# Fitting a nanobody to the YCII-related protein of Bacillus cytotoxicus

The starting design is a nanobody that sits against a largely helical face of the YCII-related protein from Bacillus cytotoxicus. All structures and binding effects here are computed estimates that only experiments could confirm.

Target sequence: MFIVLLKYVKPLNVVENFLQEHVDFLDKHYKRNSFIFSGRRDPRIGGVILVNSDDEVAVQEILMEDPFYNLHLLNMPTSFHHLLTVKRVY

Starting nanobody: QVQLVESGGGLVQAGGSLRLSCAASGFTSTPGVMYWYRQAPGKEREWVAAISKYRGPTEYADSVKGRFTISRDNAKNTVYLQMNSLKPEDTAVYYCYVPDDDRYWGQGTQVTVSA

A model of the two together, with the target as the first chain:
């Protein structure tokens, strides 16, 4: 399993404009049993997703569907080895 | 099978306008967010604009805000990019993009803005 930490790099009002599309993305992967839970961080600097996968590449591919990733709202590099903080849970 | 087909590119003088279209077909449901990207020679592909299927939410790269307008026709499954006040630095191949189970890209349409 992976814990994915999301961090916003744009103001919350921009993030909120696409929040429903982000929720739709989460819901799709909940229905597939890929996501176990998700939530807002406090303070609201980003979010967290617990992903039911042992394959970091598969997790990165799923995260590339996220509107927040595609709109550059997250602290992500242009290459995959610098994208979201992903930690294996043991 | 999923297809994205861009059209409307061409050669235009600086200060001119173009309207790009992207027709989407083969999706099992209406794509949630549709995107325009562009790639200039020797540069990485960069995001330009995005639009939600829920009508209303649009977002733009800072370099095109106030000049470009994204719109969509959900009945035709088509997204548009109205490009006004074009500059030579807007010269690129423009791509329609839909992230679903796979990352679907169109073949691109060339936009060339002459000085």
């Amino acid at each position: 399993m992976f814990i994915v930490l999301l961090k916003y790099v744009k103001p919350l009002n921009v993030v909120e404009n696409f929040l429903q599309e982000h929720v739709d993305f989460l819901d799709k992967h909940y229905k597939r049993n890929s996501f176990i839970f998700s939530g807002r961080r406090d303070p609201r600097i980003g979010g967290v997703i617990l992903v039911n996968s042992d394959d970091e590449v598969a997790v990165q591919e799923i995260l590339m569907e996220d509107p927040f990733y595609n709109l550059h709202l997250l602290n992500m590099p242009t290459s995959f080895h610098h994208l979201l903080t992903v930690k294996r849970v043991y | 099978q999923v297809q994205l087909v861009e059209s409307g590119g061409g050669l235009v003088q600086a200060g001119g306008s173009l309207r790009l279209s992207c027709a989407a077909s083969g999706f099992t449901s209406t794509p949630g967010v549709m995107y325009w990207y562009r790639q200039a020679p020797g540069k990485e592909r960069e995001w330009v604009a995005a639009i939600s299927k829920y009508r209303g939410p649009t977002e733009y790269a800072d370099s095109v805000k106030g000049r470009f307008t994204i719109s969509r026709d959900n009945a035709k499954n088509t997204v548009y990019l109205q490009m006004n006040s074009l500059k030579p630095e807007d010269t690129a191949v423009y791509y329609c993009y839909v992230p679903d189970d796979d990352r679907y890209w169109g073949q691109g349409t060339q936009v060339t803005v002459s000085a």

Numbering is sequential along each chain, rather than following an antibody scheme. In CDR1, Val33 rests on target Phe18, Glu21 and Pro67, and Tyr35 on target Asn70 and Leu71. In CDR2, Ser52 and Tyr54 hydrogen-bond to target Glu21 and Asp24, respectively. CDR3 forms salt bridges to target Lys28, Arg32 and Glu61.

Each variant replaces nanobody residues in the best design so far and is compared with it.

## 1. What does serine 52 to asparagine do?

Prediction: It ranks worse and is dropped. Ser52 fits against target Phe18 and hydrogen-bonds to target Glu21. The variant cannot be placed reliably, but the larger amide may crowd this spot.

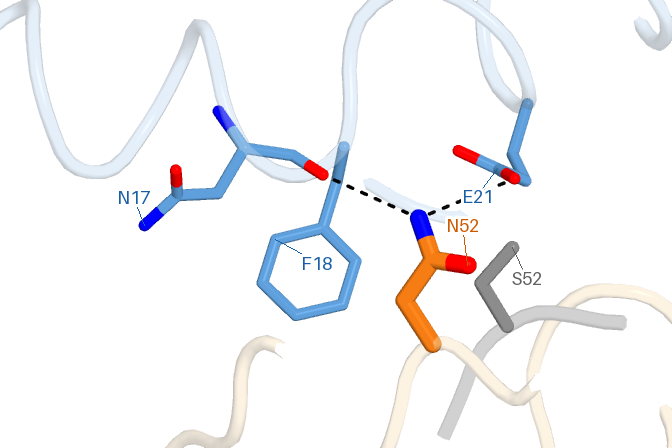
Serine 52 to asparagine, with the old side chain gray, the new one orange and target Asn17, Phe18 and Glu21 blue. The close-ups each come from a single predicted structure, whose polar contacts are dashed; the text counts only contacts that most of the models share.

## 2. How does tyrosine 97 to tryptophan fare?

Prediction: It is predicted to impair binding and is set aside. Tyr97, in CDR3, only grazes target Met64 and Asn70. A double ring may be too bulky here, though no dependable pose emerges to show it.

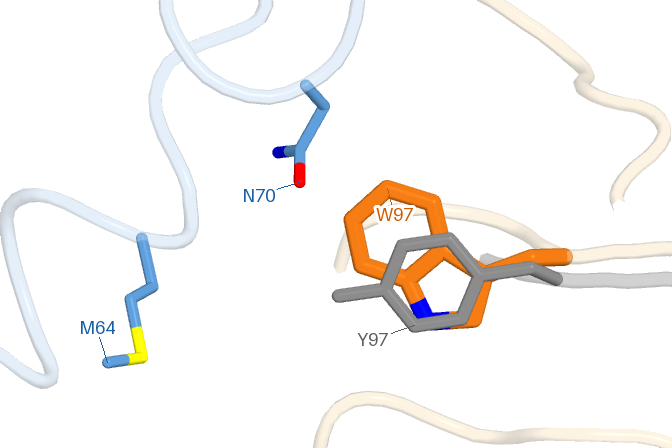
Tyrosine 97 to tryptophan, beside target Met64 and Asn70.

## 3. What about proline 57 to valine with glutamate 59 to arginine?

Prediction: The pair ranks about the same and is not kept. In CDR2, Val57 covers target Asn17 and Phe18 as proline does. Arg59 loses glutamate's contact with target Val14 and brings positive charge near target Lys10, perhaps offsetting new backbone hydrogen bonds to target Glu21.

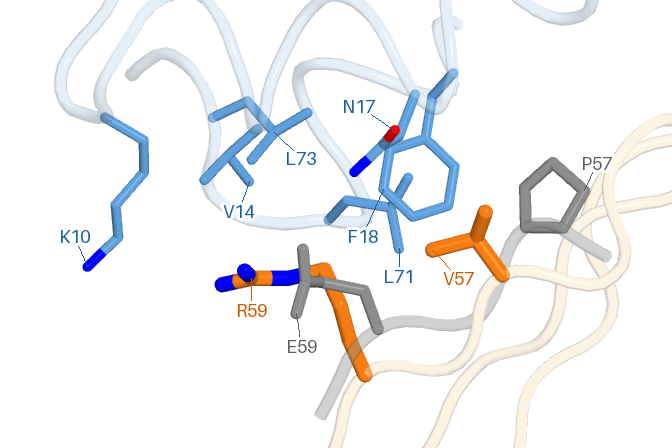
Proline 57 to valine and glutamate 59 to arginine, near target Lys10, Val14, Asn17 and Phe18.

## 4. And proline 57 to tyrosine?

Prediction: This is predicted to boost binding and becomes the best design so far. Tyr57 lies on target Asn17 but gives up Phe18. The backbones of nanobody Lys53 and Tyr54 now hydrogen-bond to target Glu21 in place of Ser52, and two salt bridges to target Lys28 give way to a backbone bond. Removing the rigid proline may let CDR2 settle differently.

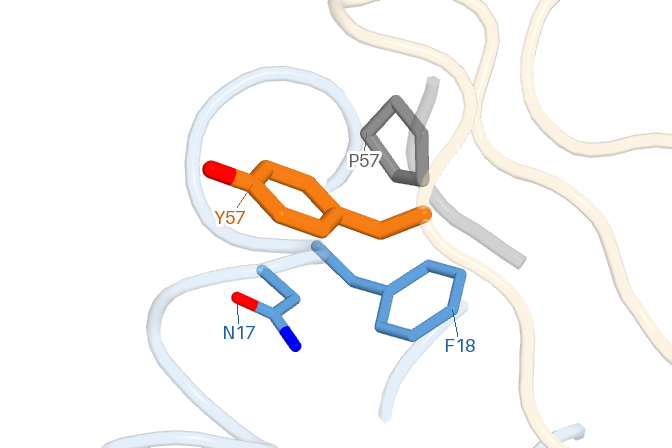
Proline 57 to tyrosine, beside target Asn17 and Phe18.

## 5. What follows from tyrosine 57 to glycine, aspartate 100 to glutamate and aspartate 102 to lysine?

Prediction: Binding is expected to be about unchanged, so the Tyr57 design stays. Gly57 gives up most contact with target Asn17, while Glu100 and nanobody Asp101 form salt bridges to target Lys28. Position 102 has no lasting target contact as either residue.

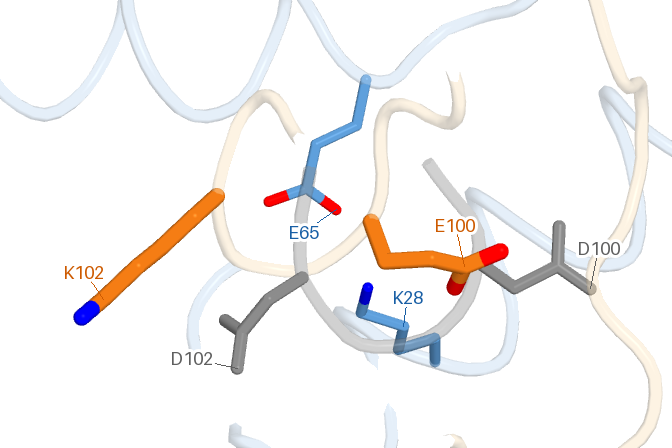
Aspartate 100 to glutamate and aspartate 102 to lysine, with target Lys28 and Glu65.

## 6. How do tyrosine 35 to leucine, lysine 53 to leucine and proline 99 to serine fare?

Prediction: Together they are predicted to destabilize the complex and are dropped. The binding mode becomes uncertain. Losing the Tyr35 ring against target Asn70 and Leu71 is one possible cause, since Lys53 bonds through its backbone and Pro99 makes only glancing contact.

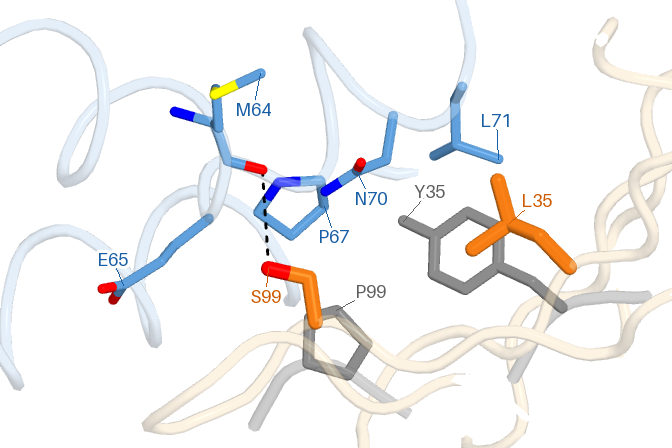
Tyrosine 35 to leucine and proline 99 to serine, near target Glu65, Asn70 and Leu71.

## 7. What does tyrosine 35 to aspartate do?

Prediction: This variant is expected to be a weaker binder and is not kept. Its pose is unresolved, but a short, charged side chain is probably a poor substitute for a ring against greasy target Leu71.

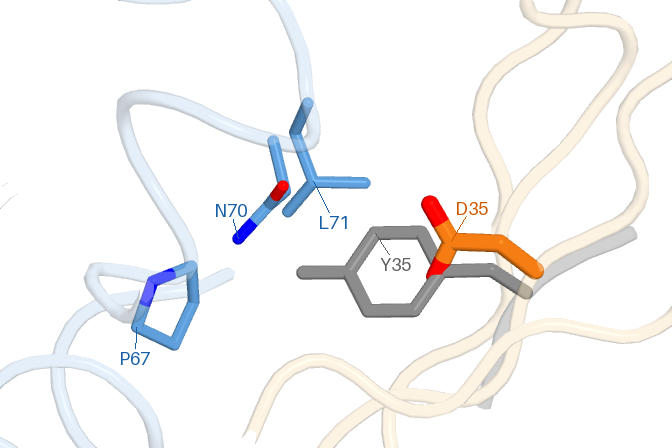
Tyrosine 35 to aspartate, beside target Pro67, Asn70 and Leu71.

## 8. What about tyrosine 35 to glutamate with alanine 50 to leucine?

Prediction: The pair ranks far worse and is discarded. Both original residues touch target Leu71. Adding charge and bulk around it may spoil the fit, although no reliable structure is available.

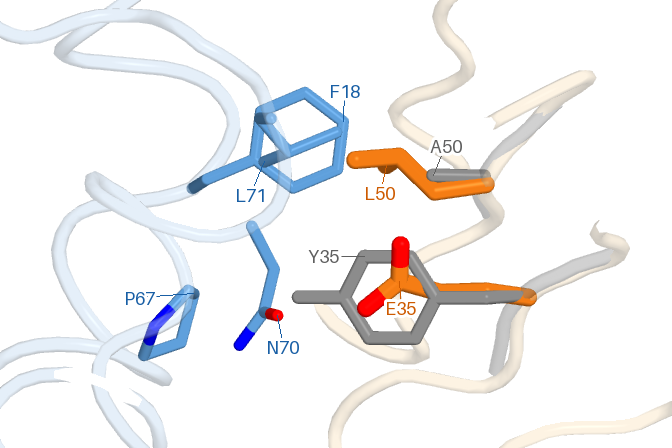
Tyrosine 35 to glutamate and alanine 50 to leucine, laid onto the earlier pose near target Phe18, Asn70 and Leu71.

## 9. What comes of lysine 53 to asparagine, tyrosine 57 to leucine and aspartate 101 to tyrosine?

Prediction: They are predicted to diminish binding sharply and are dropped. They alter two CDR2 residues touching target Glu21 and Asn17, and remove a negative charge near target Lys28 and Arg32. With no trustworthy pose, the cause remains open.

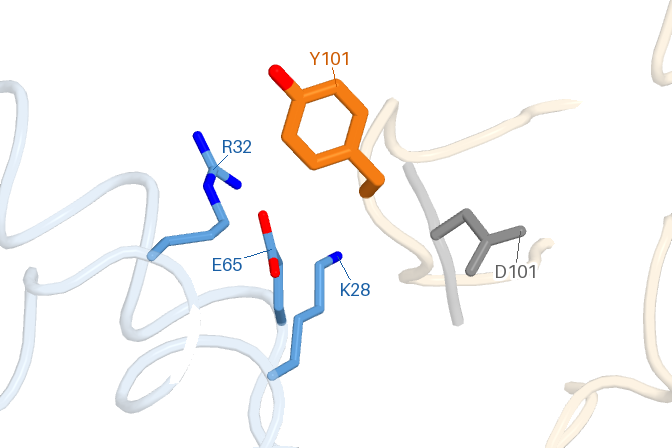
Aspartate 101 to tyrosine, near target Lys28, Arg32 and Glu65.

## 10. How do valine 33 to histidine and tyrosine 54 to asparagine fare?

Prediction: A much weaker binder is expected, and neither is kept. Val33 nestles among target Phe18, Glu21 and Pro67, while Tyr54 reaches target Asp24. The new pose is uncertain, but histidine may fit poorly and asparagine may fall short.

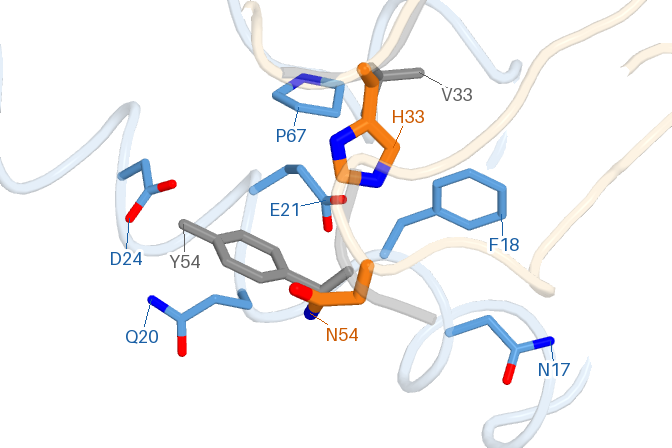
Valine 33 to histidine and tyrosine 54 to asparagine, laid onto the earlier pose near target Phe18, Glu21, Asp24 and Pro67.

## 11. And tyrosine 35 to arginine with tyrosine 97 to phenylalanine?

Prediction: This ranks far worse, so the Tyr57 design stays. No settled pose emerges. Position 97 loses only a hydroxyl, making the exchange of a ring for a charge beside target Leu71 the likelier cause.

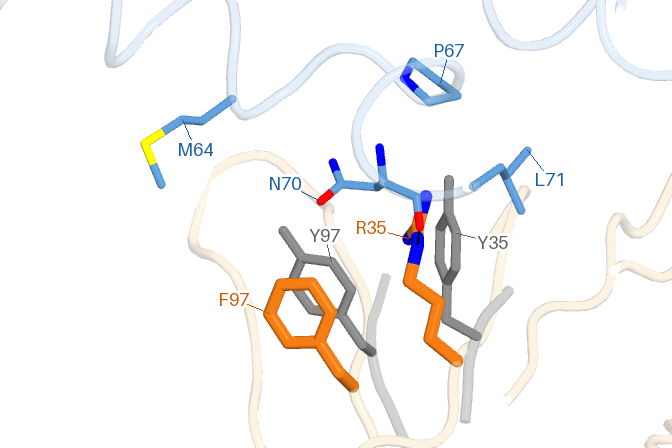
Tyrosine 35 to arginine and tyrosine 97 to phenylalanine, near target Met64, Asn70 and Leu71.

## 12. What do tyrosine 57 to glycine and aspartate 100 to glutamate do together?

Prediction: They are predicted to improve binding, and both carry forward. Each new residue only brushes the target, but nanobody Ser52 regains its hydrogen bond to target Glu21, and Asp101 its salt bridge to target Lys28. Variant 5 differs only by Lys102, which seems to cancel the gain without steadily touching the target.

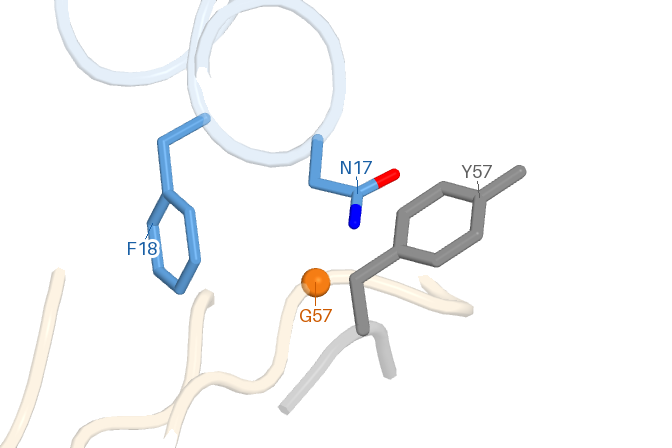
Tyrosine 57 to glycine, beside target Asn17 and Phe18.

## 13. What about glycine 32 to proline with serine 52 to glycine?

Prediction: The ranking hardly moves, and neither is adopted. Pro32, in CDR1, adds packing on target Glu21 and Asp24, and nanobody Lys53 gains a salt bridge to that aspartate. These may balance the loss of serine's packing and hydrogen bond to target Glu21.

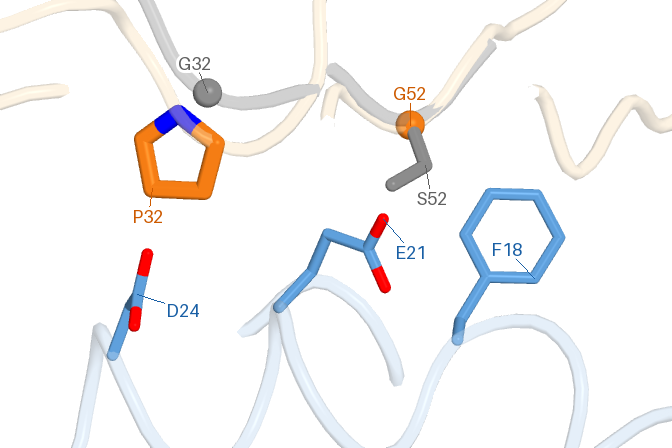
Glycine 32 to proline and serine 52 to glycine, near target Phe18, Glu21 and Asp24.

## 14. How do valine 33 to leucine, alanine 50 to glycine and proline 99 to glutamine fare?

Prediction: The set is predicted to impair binding and is dropped. Leu33 reaches target Leu71, and Gln99 hydrogen-bonds to the backbone of target Glu65. However, Gly50 loses alanine's packing on target Phe18 and Leu71, and CDR2 loosens around target Glu21 and Asp24, which may outweigh the gains.

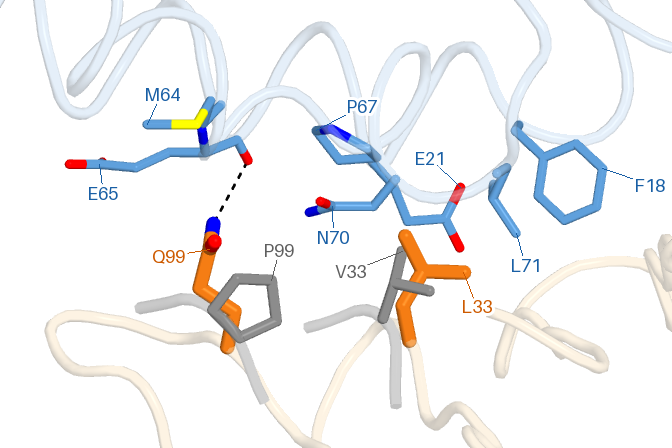
Valine 33 to leucine and proline 99 to glutamine, near target Phe18, Glu65 and Leu71.

## 15. What does glycine 57 to tyrosine do now?

Prediction: Binding is expected to stay similar, so Gly57 remains. Tyrosine restores packing on target Asn17, while nanobody Ser52 loses its hold on target Glu21. The tie suggests that Glu100 matters to the gain in variant 12.

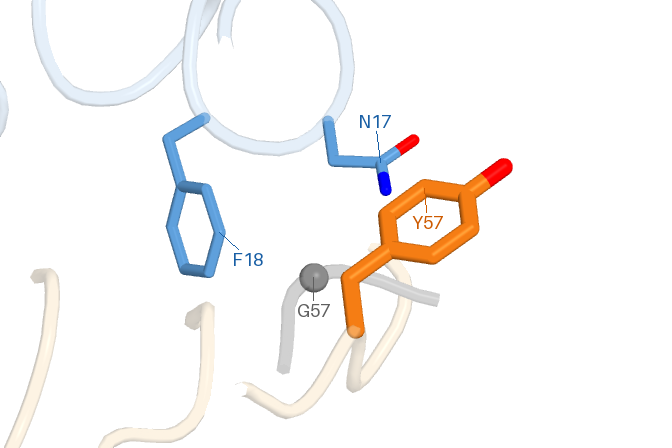
Glycine 57 to tyrosine, beside target Asn17 and Phe18.

## 16. What follows from tyrosine 97 to threonine, proline 99 to valine and arginine 103 to lysine?

Prediction: These are predicted to stabilize the complex, and all three carry forward. Val99 packs against target Glu65 and Asn70, which proline only skims. That closer fit may compensate for Thr97 making no steady contact and Lys103 losing arginine's contacts with target Glu61 and Met64.

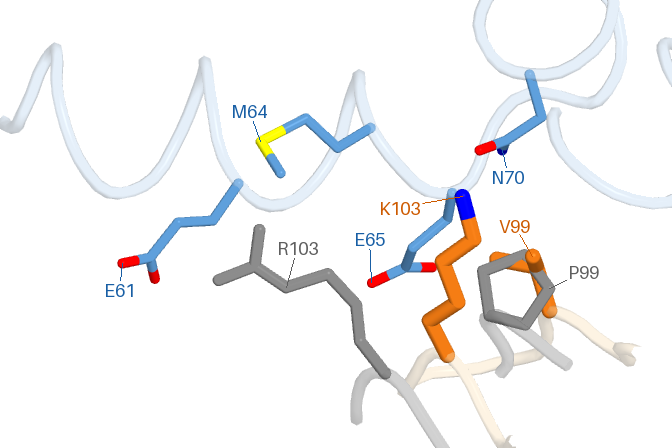
Proline 99 to valine and arginine 103 to lysine, near target Glu61, Met64, Glu65 and Asn70.

## 17. What about glycine 57 to leucine with threonine 58 to glutamate?

Prediction: The pair ranks far worse and is discarded. Leu57 gains packing on target Asn17, and Glu58 stays peripheral. Yet nanobody Val33, Ala50 and Lys53 lose contacts with target Pro67, Phe18 and Glu21, respectively, suggesting an unfavorable shift of the interface.

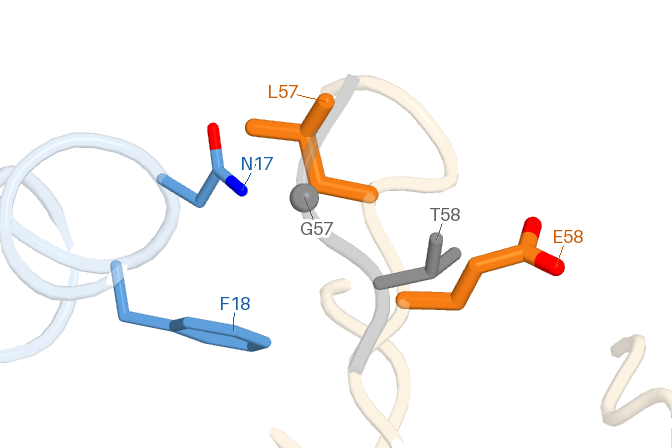
Glycine 57 to leucine and threonine 58 to glutamate, beside target Asn17 and Phe18.

## 18. What does valine 99 to proline do?

Prediction: It is predicted to diminish binding greatly, so Val99 stays. Proline loses the packing on target Glu65 and Asn70. This single reversal supports valine as an important part of variant 16, probably because its branched side chain reaches that surface.

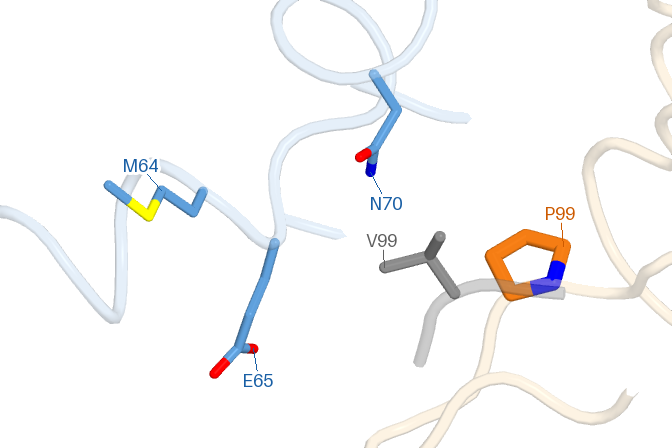
Valine 99 to proline, near target Met64, Glu65 and Asn70.

## 19. And lysine 103 to arginine?

Prediction: It ranks about level, and Lys103 remains. Arginine hydrogen-bonds to target Asn70, but nanobody Val99 loses its packing on that residue, apparently trading one contact for another.

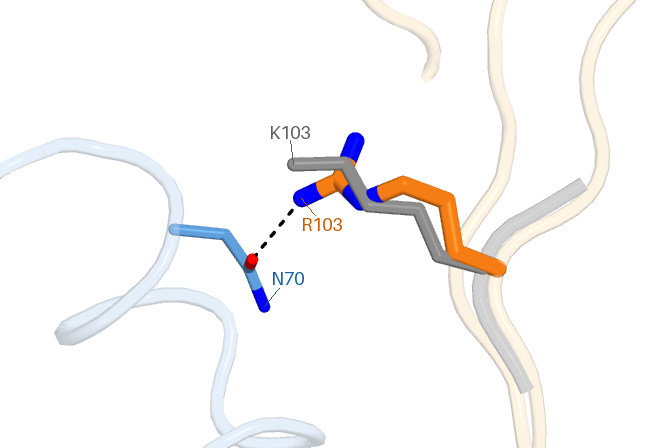
Lysine 103 to arginine, beside target Asn70.

## What this target wants from a binder

The overall best is variant 16, carrying Gly57, Thr97, Val99, Glu100 and Lys103. It ranks far better than the start, with moderate confidence in its modelled interface.

Final nanobody: QVQLVESGGGLVQAGGSLRLSCAASGFTSTPGVMYWYRQAPGKEREWVAAISKYRGGTEYADSVKGRFTISRDNAKNTVYLQMNSLKPEDTAVYYCTVVEDDKYWGQGTQVTVSA

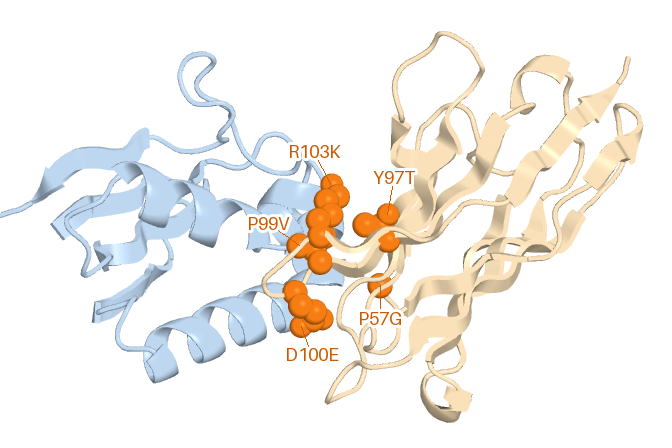
The final complex, with the target pale blue, the nanobody pale orange and side chains that differ from the start as orange spheres.

The predictions favor covering target Phe18, Pro67 and Leu71 with compact nonpolar residues at nanobody positions 33 and 50, alongside Tyr35 and framework Trp47. In CDR2, they favor a small residue at 52 and hydrogen bonds to target Glu21 and Asp24, supplied by Ser52, the Lys53 backbone and Tyr54. In CDR3, they favor Val99 against target Glu65 and Asn70, and acidic residues at 100 and 101 near target Lys28 and Arg32. Position 57 accepts glycine or tyrosine, and 103 lysine or arginine.

The predictions argue against replacing Tyr35, especially with a charge, and against Asn52, Trp97, Lys102 or a return to Pro99. Added contacts appear to help only when the surrounding fit is not sacrificed.